The target was a heavy metal-associated domain protein from Eubacteriales.

Target sequence: MKKIIKIDGMGCQHCVNRITEALSAIDGVEVLEVSLEDKSATVDVEESITDEILMEAIDEEGFEPIECFLA

Starting antibody Fv, with heavy (HC) and light (LC) chains each numbered sequentially: VH: QVQLQESGPGLVAPSQSLSITCTVSGFLLSPAEINWVRQPPGKGLEWLGMIRLNDKTGYNSALKSRLSISKDNSKSQVFLKMNSLHTDDTARYYCARAEGHYLLYWGQGTTVTVSS VL: DIVLTQSPASLSASVGETVTITCRASGNVNGDLAWYQQKQGKSPQLLVYYASYLADGVPSRFSGSGSGTQYSLKINSLQPDDFGSYYCQHYYITPFTFGGGTKLEIK

Modelled complex:
């Protein structure tokens, strides 16, 4: 299933790369896009992957996960 | 406008506890990472700890037995508590908002003097 | 804990000179290193993050470099506004320690 996470604090391509790596490292998560322009990440996730898992991965990198919702 | 402002007691006696409030505006506190940093007079910066999403915290290893960081998301306030004060705890105390863990937005700091 | 050692502790230089400040880490910080400038009586301000990226509004005469355990901040063509104190900080693993600082004074 597809989810969108809104993220504050992404200011550059290096920030995009860090978020992409962090989300991709989660078993059951495929990163479809991380967009500076939209301030969001779009992922395809297995049913066991909770919003909290996604938001925590972003938070561990020091960025602000604002909300997570179904695409 | 992202803003952070520290408010503390000014003067505190040794062995007492220090409480400092960081009031933030211009962003949502709940998902944010807020760090505490202090600077003794004429000396360098010392990282104290941080609080982030779901009240997750990290602390300075040497001070963690005396430190507690908490927050109230509904009031946009972060709290620093330090117990068992020594005169060496005299410093300017800053709160700062991180992005990517680096400290982009800083408060003006508040001075705390620990003295009899 | 990872200890950051800055060199030199203080430095005198003239306007127009180029200076380099170093920061050595006791363990790999993998480029998770920031530089801050602090002018007398003011809060610190971010200059460089991820070792080499300039924060918004920072003049291009500032540059950061390094990897692993060794990092540098270079200031080309010093201006009067550049005098103050400089600190490195890592954020690889908690605690996110600072270096001891470098005071840059006008000669």
């Amino acid at each position: 299933m597809k989810k969108i996470i809104k993220i504050d604090g992404m200011g550059c391509q290096h920030c995009v790369n860090r978020i992409t790596e962090a989300l991709s490292a989660i078993d059951g998560v495929e990163v479809l896009e991380v967009s500076l322009e939209d301030k969001s990440a779009t992922v395809d996730v297995e049913e066991s992957i909770t919003d909290e898992i996604l938001m925590e991965a972003i938070d561990e990198e020091g960025f602000e996960p604002i909300e997570c919702f179904l695409a | 406008q992202v803003q952070l402002q520290e408010s503390g007691p000014g003067l505190v006696a040794p062995s007492q506890s220090l409480s400092i409030t960081c009031t933030v505006s211009g962003f949502l506190l709940s998902p944010a990472e807020i760090n505490w940093v202090r600077q003794p007079p004429g000396k360098g910066l010392e990282w104290l700890g941080m609080i982030r999403l779901n009240d997750k915290t990290g602390y300075n290893s040497a001070l963690k037995s005396r430190l507690s960081i908490s927050k109230d998301n509904s009031k946009s306030q972060v709290f620093l508590k330090m117990n068992s004060l020594h005169t060496d705890d005299t410093a300017r105390y800053y709160c700062a908002r991180a992005e990517g863990h680096y400290l982009l937005y800083w408060g003006q700091g508040t001075t705390v003097t620990v003295s009899s | 804990d990872i200890v950051l050692t800055q060199s030199p502790a203080s430095l005198s230089a003239s306007v127009g000179e180029t200076v380099t400040i170093t920061c050595r880490a006791s363990g790999n910080v993998n480029g998770d290193l920031a530089w801050y400038q602090q002018k007398q009586g003011k809060s610190p301000q971010l200059l460089v993050y991820y070792a080499s990226y300039l924060a918004d509004g920072v003049p291009s005469r500032f540059s950061g470099s390094g990897s692993g355990t060794q990092y540098s901040l270079k200031i080309n063509s010093l201006q009067p506004d550049d005098f103050g104190s400089y600190y490195c900080q890592h954020y690889y693993i908690t605690p996110f320690t600072f270096g001891g600082g470098t005071k840059l004074e006008i000669k």

All structures and binding effects described here were inferred by computation, not observed in experiments.

## Round 1: HC E99H

With HC E99H, in CDR-H3, predicted binding was much stronger, and the mutant became the running best. Histidine rested against target Gly9 just as glutamate had, and LC Tyr53 picked up a contact with target Cys12. That seemed too little for so large a gain. More likely, it helped to remove a negative charge near target Asp8 and Glu64.

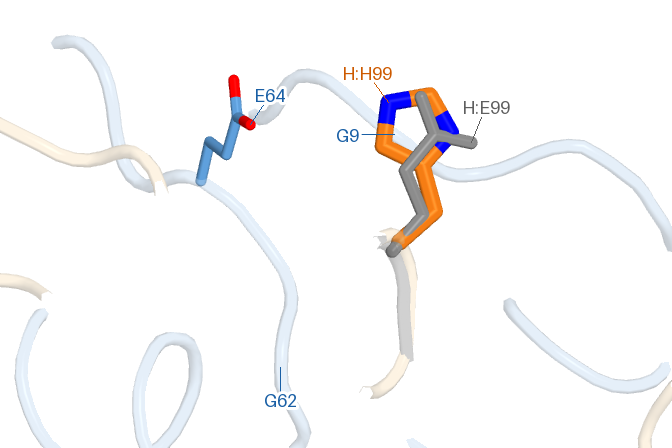
HC E99H beside target Gly9, Gly62 and Glu64, with the old side chain gray, the new one orange and target residues blue. These views use one predicted model apiece and draw its polar contacts as dashes; some don't hold up in repeat predictions, and the text doesn't count them.

## Round 2: HC L53W

HC L53W, in CDR-H2, was expected to hurt and was dropped. Leucine had leaned on target Asp59. Tryptophan spread across target Met55, Glu56, Asp59 and Pro65 and made a backbone hydrogen bond to Asp59. These richer contacts did not explain the loss, though burying acidic groups under a large ring may have been costly.

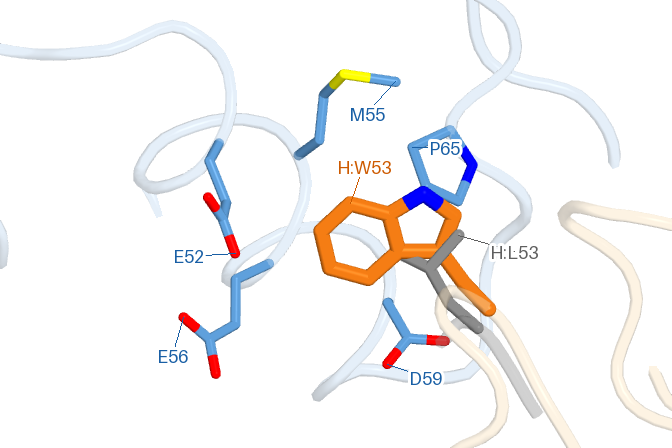
HC L53W with target Glu52, Met55, Glu56, Asp59 and Pro65.

## Round 3: LC D32N

Computed binding went down with LC D32N, in CDR-L1, so the aspartate stayed. Its salt bridge to target Arg18 had become a hydrogen bond in the mutant. Asparagine has nearly the same shape as aspartate, which pointed to the charge as the useful feature.

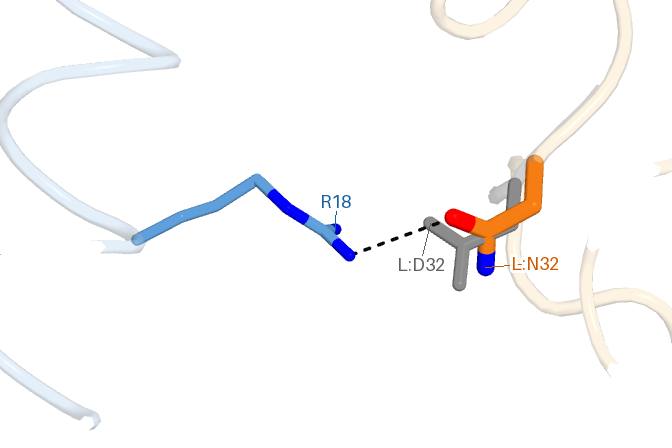
LC D32N next to target Arg18.

## Round 4: HC K56H + LC D32S

HC K56H + LC D32S was predicted to be strongly deleterious and was discarded. In the running best, HC Lys56 of CDR-H2 formed salt bridges with target Asp59 and Glu60, whereas histidine only grazed target Glu56 and Asp59. LC Ser32 hardly reached target Arg18. HC Arg52 also lost its bridge to target Glu60, although HC Leu53 gained a backbone hydrogen bond to target Asp59. Charge pairing suffered on both chains, and neither mutation could take the blame alone.

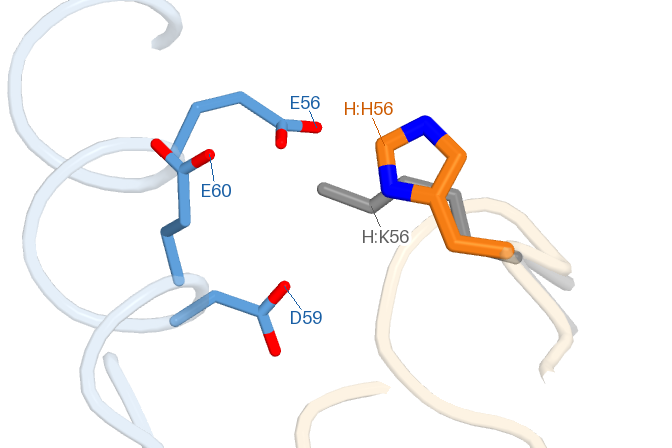
HC K56H near target Glu56, Asp59 and Glu60.

## Round 5: HC K56S + LC Y50P

Predicted binding was far weaker for HC K56S + LC Y50P, and neither was kept. Serine gave up the lysine's salt bridges and found no lasting partner. In CDR-L2, tyrosine had lain against target His14 and Arg18, but proline retained only His14. The bridge from LC Asp32 to target Arg18 vanished too, and HC Arg52 traded target Glu60 for Glu56. Proline may have distorted its loop, but its share of the loss was not isolated.

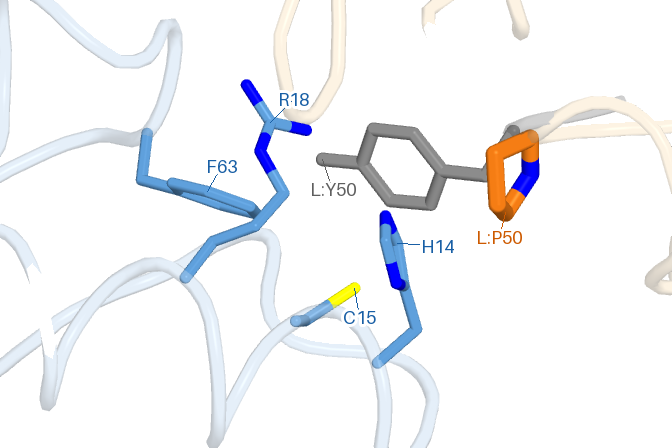
LC Y50P with target His14, Cys15, Arg18 and Phe63.

## Round 6: HC H99Y + LC D32N

HC H99Y + LC D32N sent computed binding sharply down, leaving the running best unchanged. Tyrosine kept the histidine's contact with target Gly9, while asparagine again reduced the salt bridge with target Arg18 to a hydrogen bond. The drop exceeded that for LC D32N alone, suggesting that the bulkier tyrosine suited HC position 99 less well than histidine, at least in this combination.

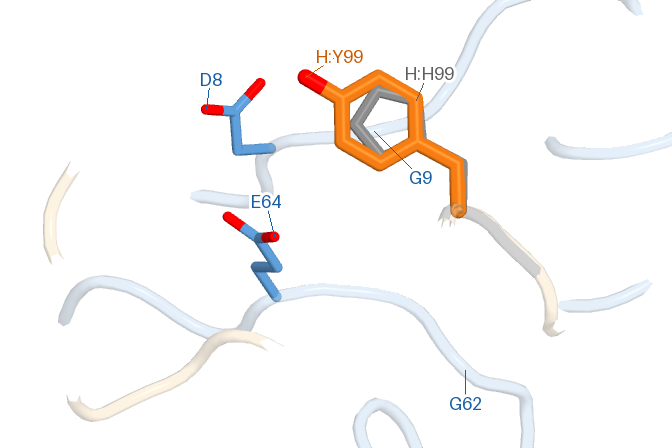
HC H99Y among target Asp8, Gly9, Gly62 and Glu64.

## Round 7: HC K56G

HC K56G was predicted to be deleterious and was set aside. Removing the side chain removed its salt bridges to target Asp59 and Glu60, and LC Tyr50 slipped off target Arg18. HC Arg52 gained a bridge to target Glu56, and HC Leu53 made new contacts with target Met55 and Asp59, apparently without making up the difference.

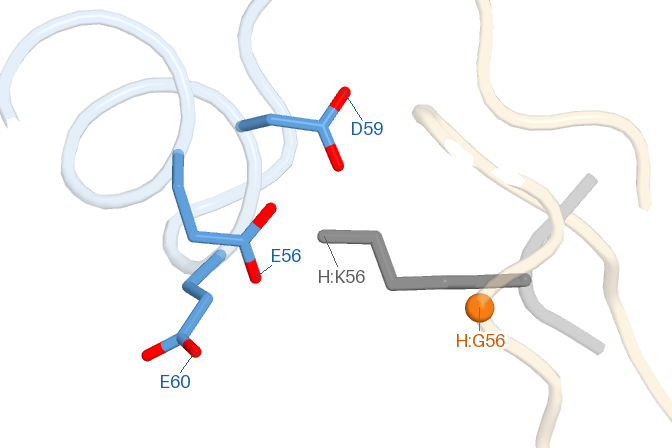
HC K56G with target Glu56, Asp59 and Glu60.

## Round 8: HC K56Y

HC K56Y weakened predicted binding, so the lysine remained. The ring made no persistent contact in place of the lysine's salt bridges, and HC Arg52 lost its bridge to target Glu60, even as HC Leu53 engaged more of the target helix. With both glycine and tyrosine falling short, the likely requirement here was positive charge rather than bulk.

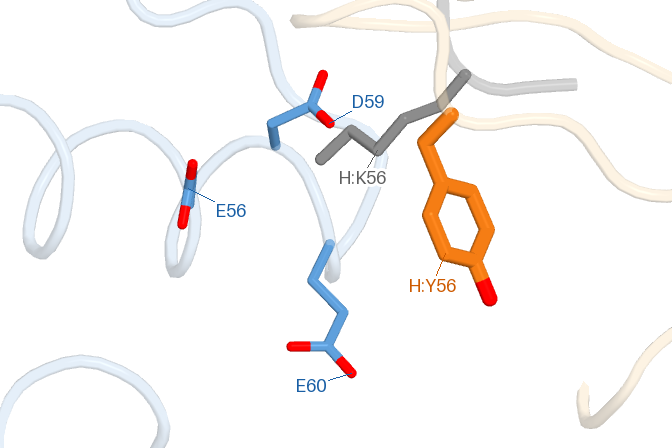
HC K56Y beside target Glu56, Asp59 and Glu60.

## Round 9: LC N30D

LC N30D, in CDR-L1, was predicted to be neutral and was not carried forward. Neither asparagine nor aspartate held a contact with the target, so the added charge presumably lay too far from a partner to matter.

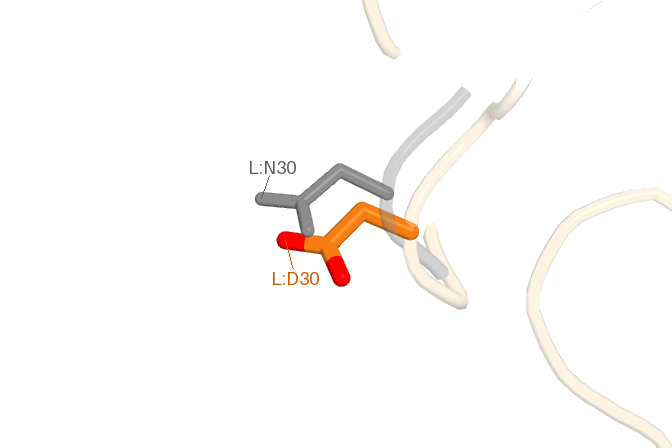
LC N30D, with no target residue close enough to be drawn.

## Round 10: HC E33Q

HC E33Q, in CDR-H1, was expected to help and joined HC E99H in the running best. Both side chains only brushed target Gly62 and Glu64. Elsewhere, HC His101 gained a hydrogen bond to the backbone of target Gly62, and HC Leu28 lost touch with target Ile66. As in the first round, a plausible reading was that removing a carboxylate eased repulsion from an acidic surface.

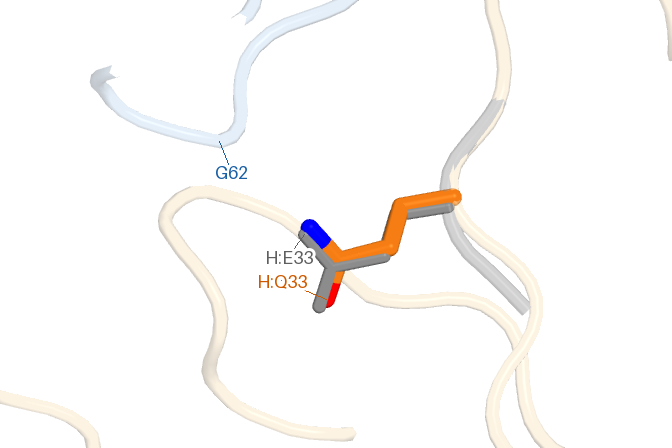
HC E33Q next to target Gly62.

## Round 11: HC R97Y

Computed binding fell steeply with HC R97Y, in CDR-H3, and the arginine was retained. It had formed salt bridges with target Asp8 and Glu64. Tyrosine lay against Glu64 and hydrogen-bonded to it, but did not engage Asp8. A neutral hydroxyl seemed a poor substitute for a positive charge between these strand carboxylates.

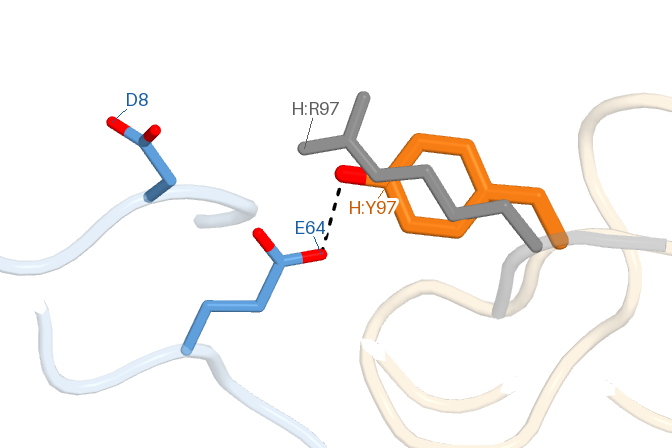
HC R97Y with target Asp8 and Glu64.

## Round 12: HC A98S + LC Y50F

Predicted binding was stronger with HC A98S + LC Y50F, and both entered the running best. Serine, in CDR-H3, skimmed target Gly62 and Glu64 as alanine had. Phenylalanine kept the tyrosine's contacts with target His14 and Arg18, so the hydroxyl looked dispensable. The clearest change was at HC Gln33, which now hydrogen-bonded to the side chain and backbone of target Asp59 and settled against target Gly62, while HC Ala32 eased away from target Glu64. That rearrangement may have produced the gain, but neither mutation was tried alone.

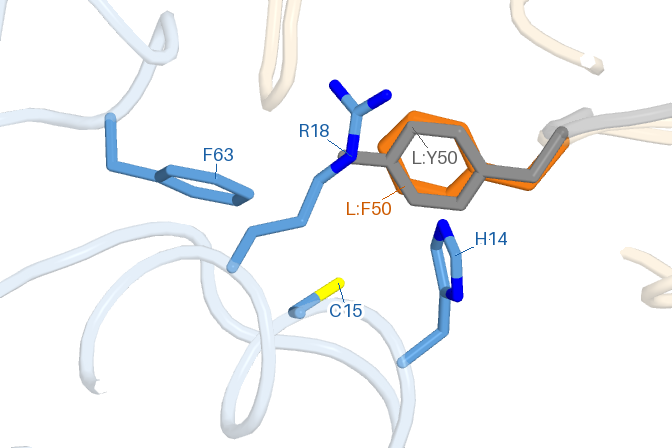
LC Y50F with target His14, Cys15, Arg18 and Phe63.

## Round 13: HC S98T

HC S98T was expected to hurt, and serine stayed. Threonine made the same marginal approach to target Gly62 and Glu64, but HC Arg52 lost its packing against target Asp59. The local contacts offered no explanation; perhaps the extra methyl group nudged neighboring loops.

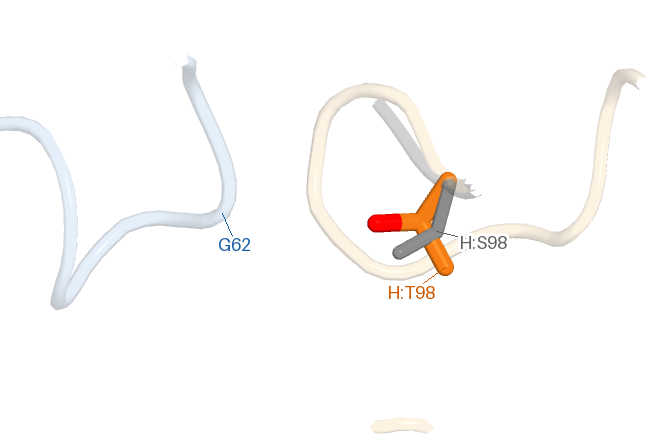
HC S98T near target Gly62.

## Round 14: HC R52Y

HC R52Y, in CDR-H2, was predicted to be highly deleterious and was rejected. Tyrosine still lay against target Asp59, but the arginine's salt bridges to target Asp59 and Glu60 were gone, and LC Phe50 lost contact with target Arg18. As at HC position 97, packing apparently could not replace charge.

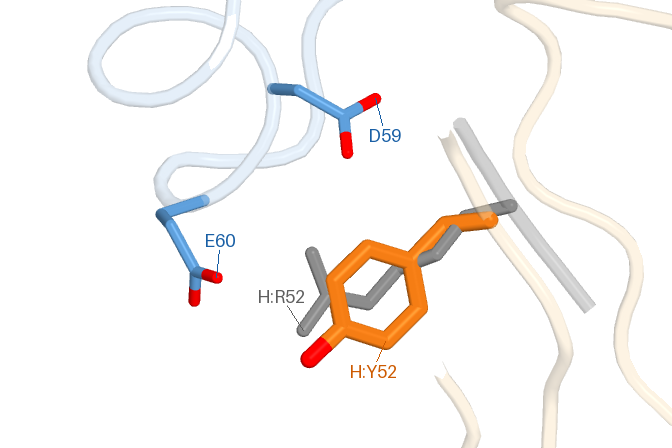
HC R52Y beside target Asp59 and Glu60.

## Round 15: HC A32V

HC A32V, in CDR-H1, lowered computed binding and was not adopted. Valine pressed against target Glu64, which alanine had scarcely reached, and LC Phe50 gained a contact with target Phe63. However, HC Pro31 exchanged target Glu64 for Ile66, and HC Arg97 lost its salt bridge to target Asp8. The added bulk may have disturbed a more valuable interaction than any it created.

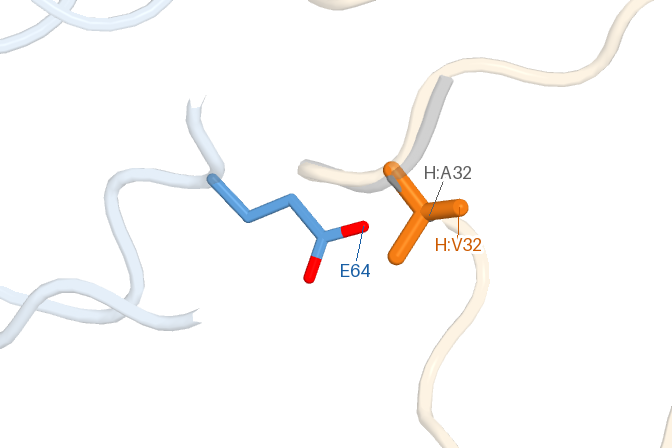
HC A32V next to target Glu64.

## The final design and what the target wants

The best design overall came from round 12 and carried HC E33Q + HC A98S + HC E99H + LC Y50F. Its predicted binding was far stronger than that of the starting Fv, and its interface was modelled with confidence.

Final sequence: VH: QVQLQESGPGLVAPSQSLSITCTVSGFLLSPAQINWVRQPPGKGLEWLGMIRLNDKTGYNSALKSRLSISKDNSKSQVFLKMNSLHTDDTARYYCARSHGHYLLYWGQGTTVTVSS VL: DIVLTQSPASLSASVGETVTITCRASGNVNGDLAWYQQKQGKSPQLLVYFASYLADGVPSRFSGSGSGTQYSLKINSLQPDDFGSYYCQHYYITPFTFGGGTKLEIK

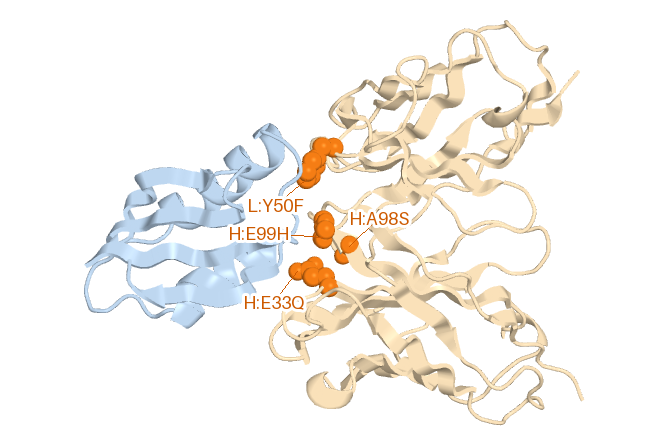
The final complex, with the target pale blue, the binder pale orange and side chains that differ from the start as orange spheres.

Above all, the predictions favored complementary charge. They called for arginine at HC 52 against target Asp59 and Glu60, arginine at HC 97 against target Asp8 and Glu64, and aspartate at LC 32 against target Arg18. Lysine was preferred at HC 56, although its salt bridges were not among the final model's contacts. Near the acidic surface, glutamine at HC 33 and histidine at HC 99 did better than glutamate.

Around these charges, HC Gly100 and His101 hydrogen-bonded to the target backbone at Gly62 and Glu60, respectively, and the rings of LC Tyr49, Phe50 and Tyr53 covered target Cys12, His14 and Arg18. Of these positions only LC 50 was varied, with phenylalanine favored in company with HC Ser98.

The predictions argued against replacing salt bridges with neutral contacts, against extra bulk at HC 32, 53 and 98 and, less certainly, against tyrosine at HC 99 or proline at LC 50. They favored keeping the charge pairs intact and clearing unpaired acids from the binder where it faced the target's acidic patch.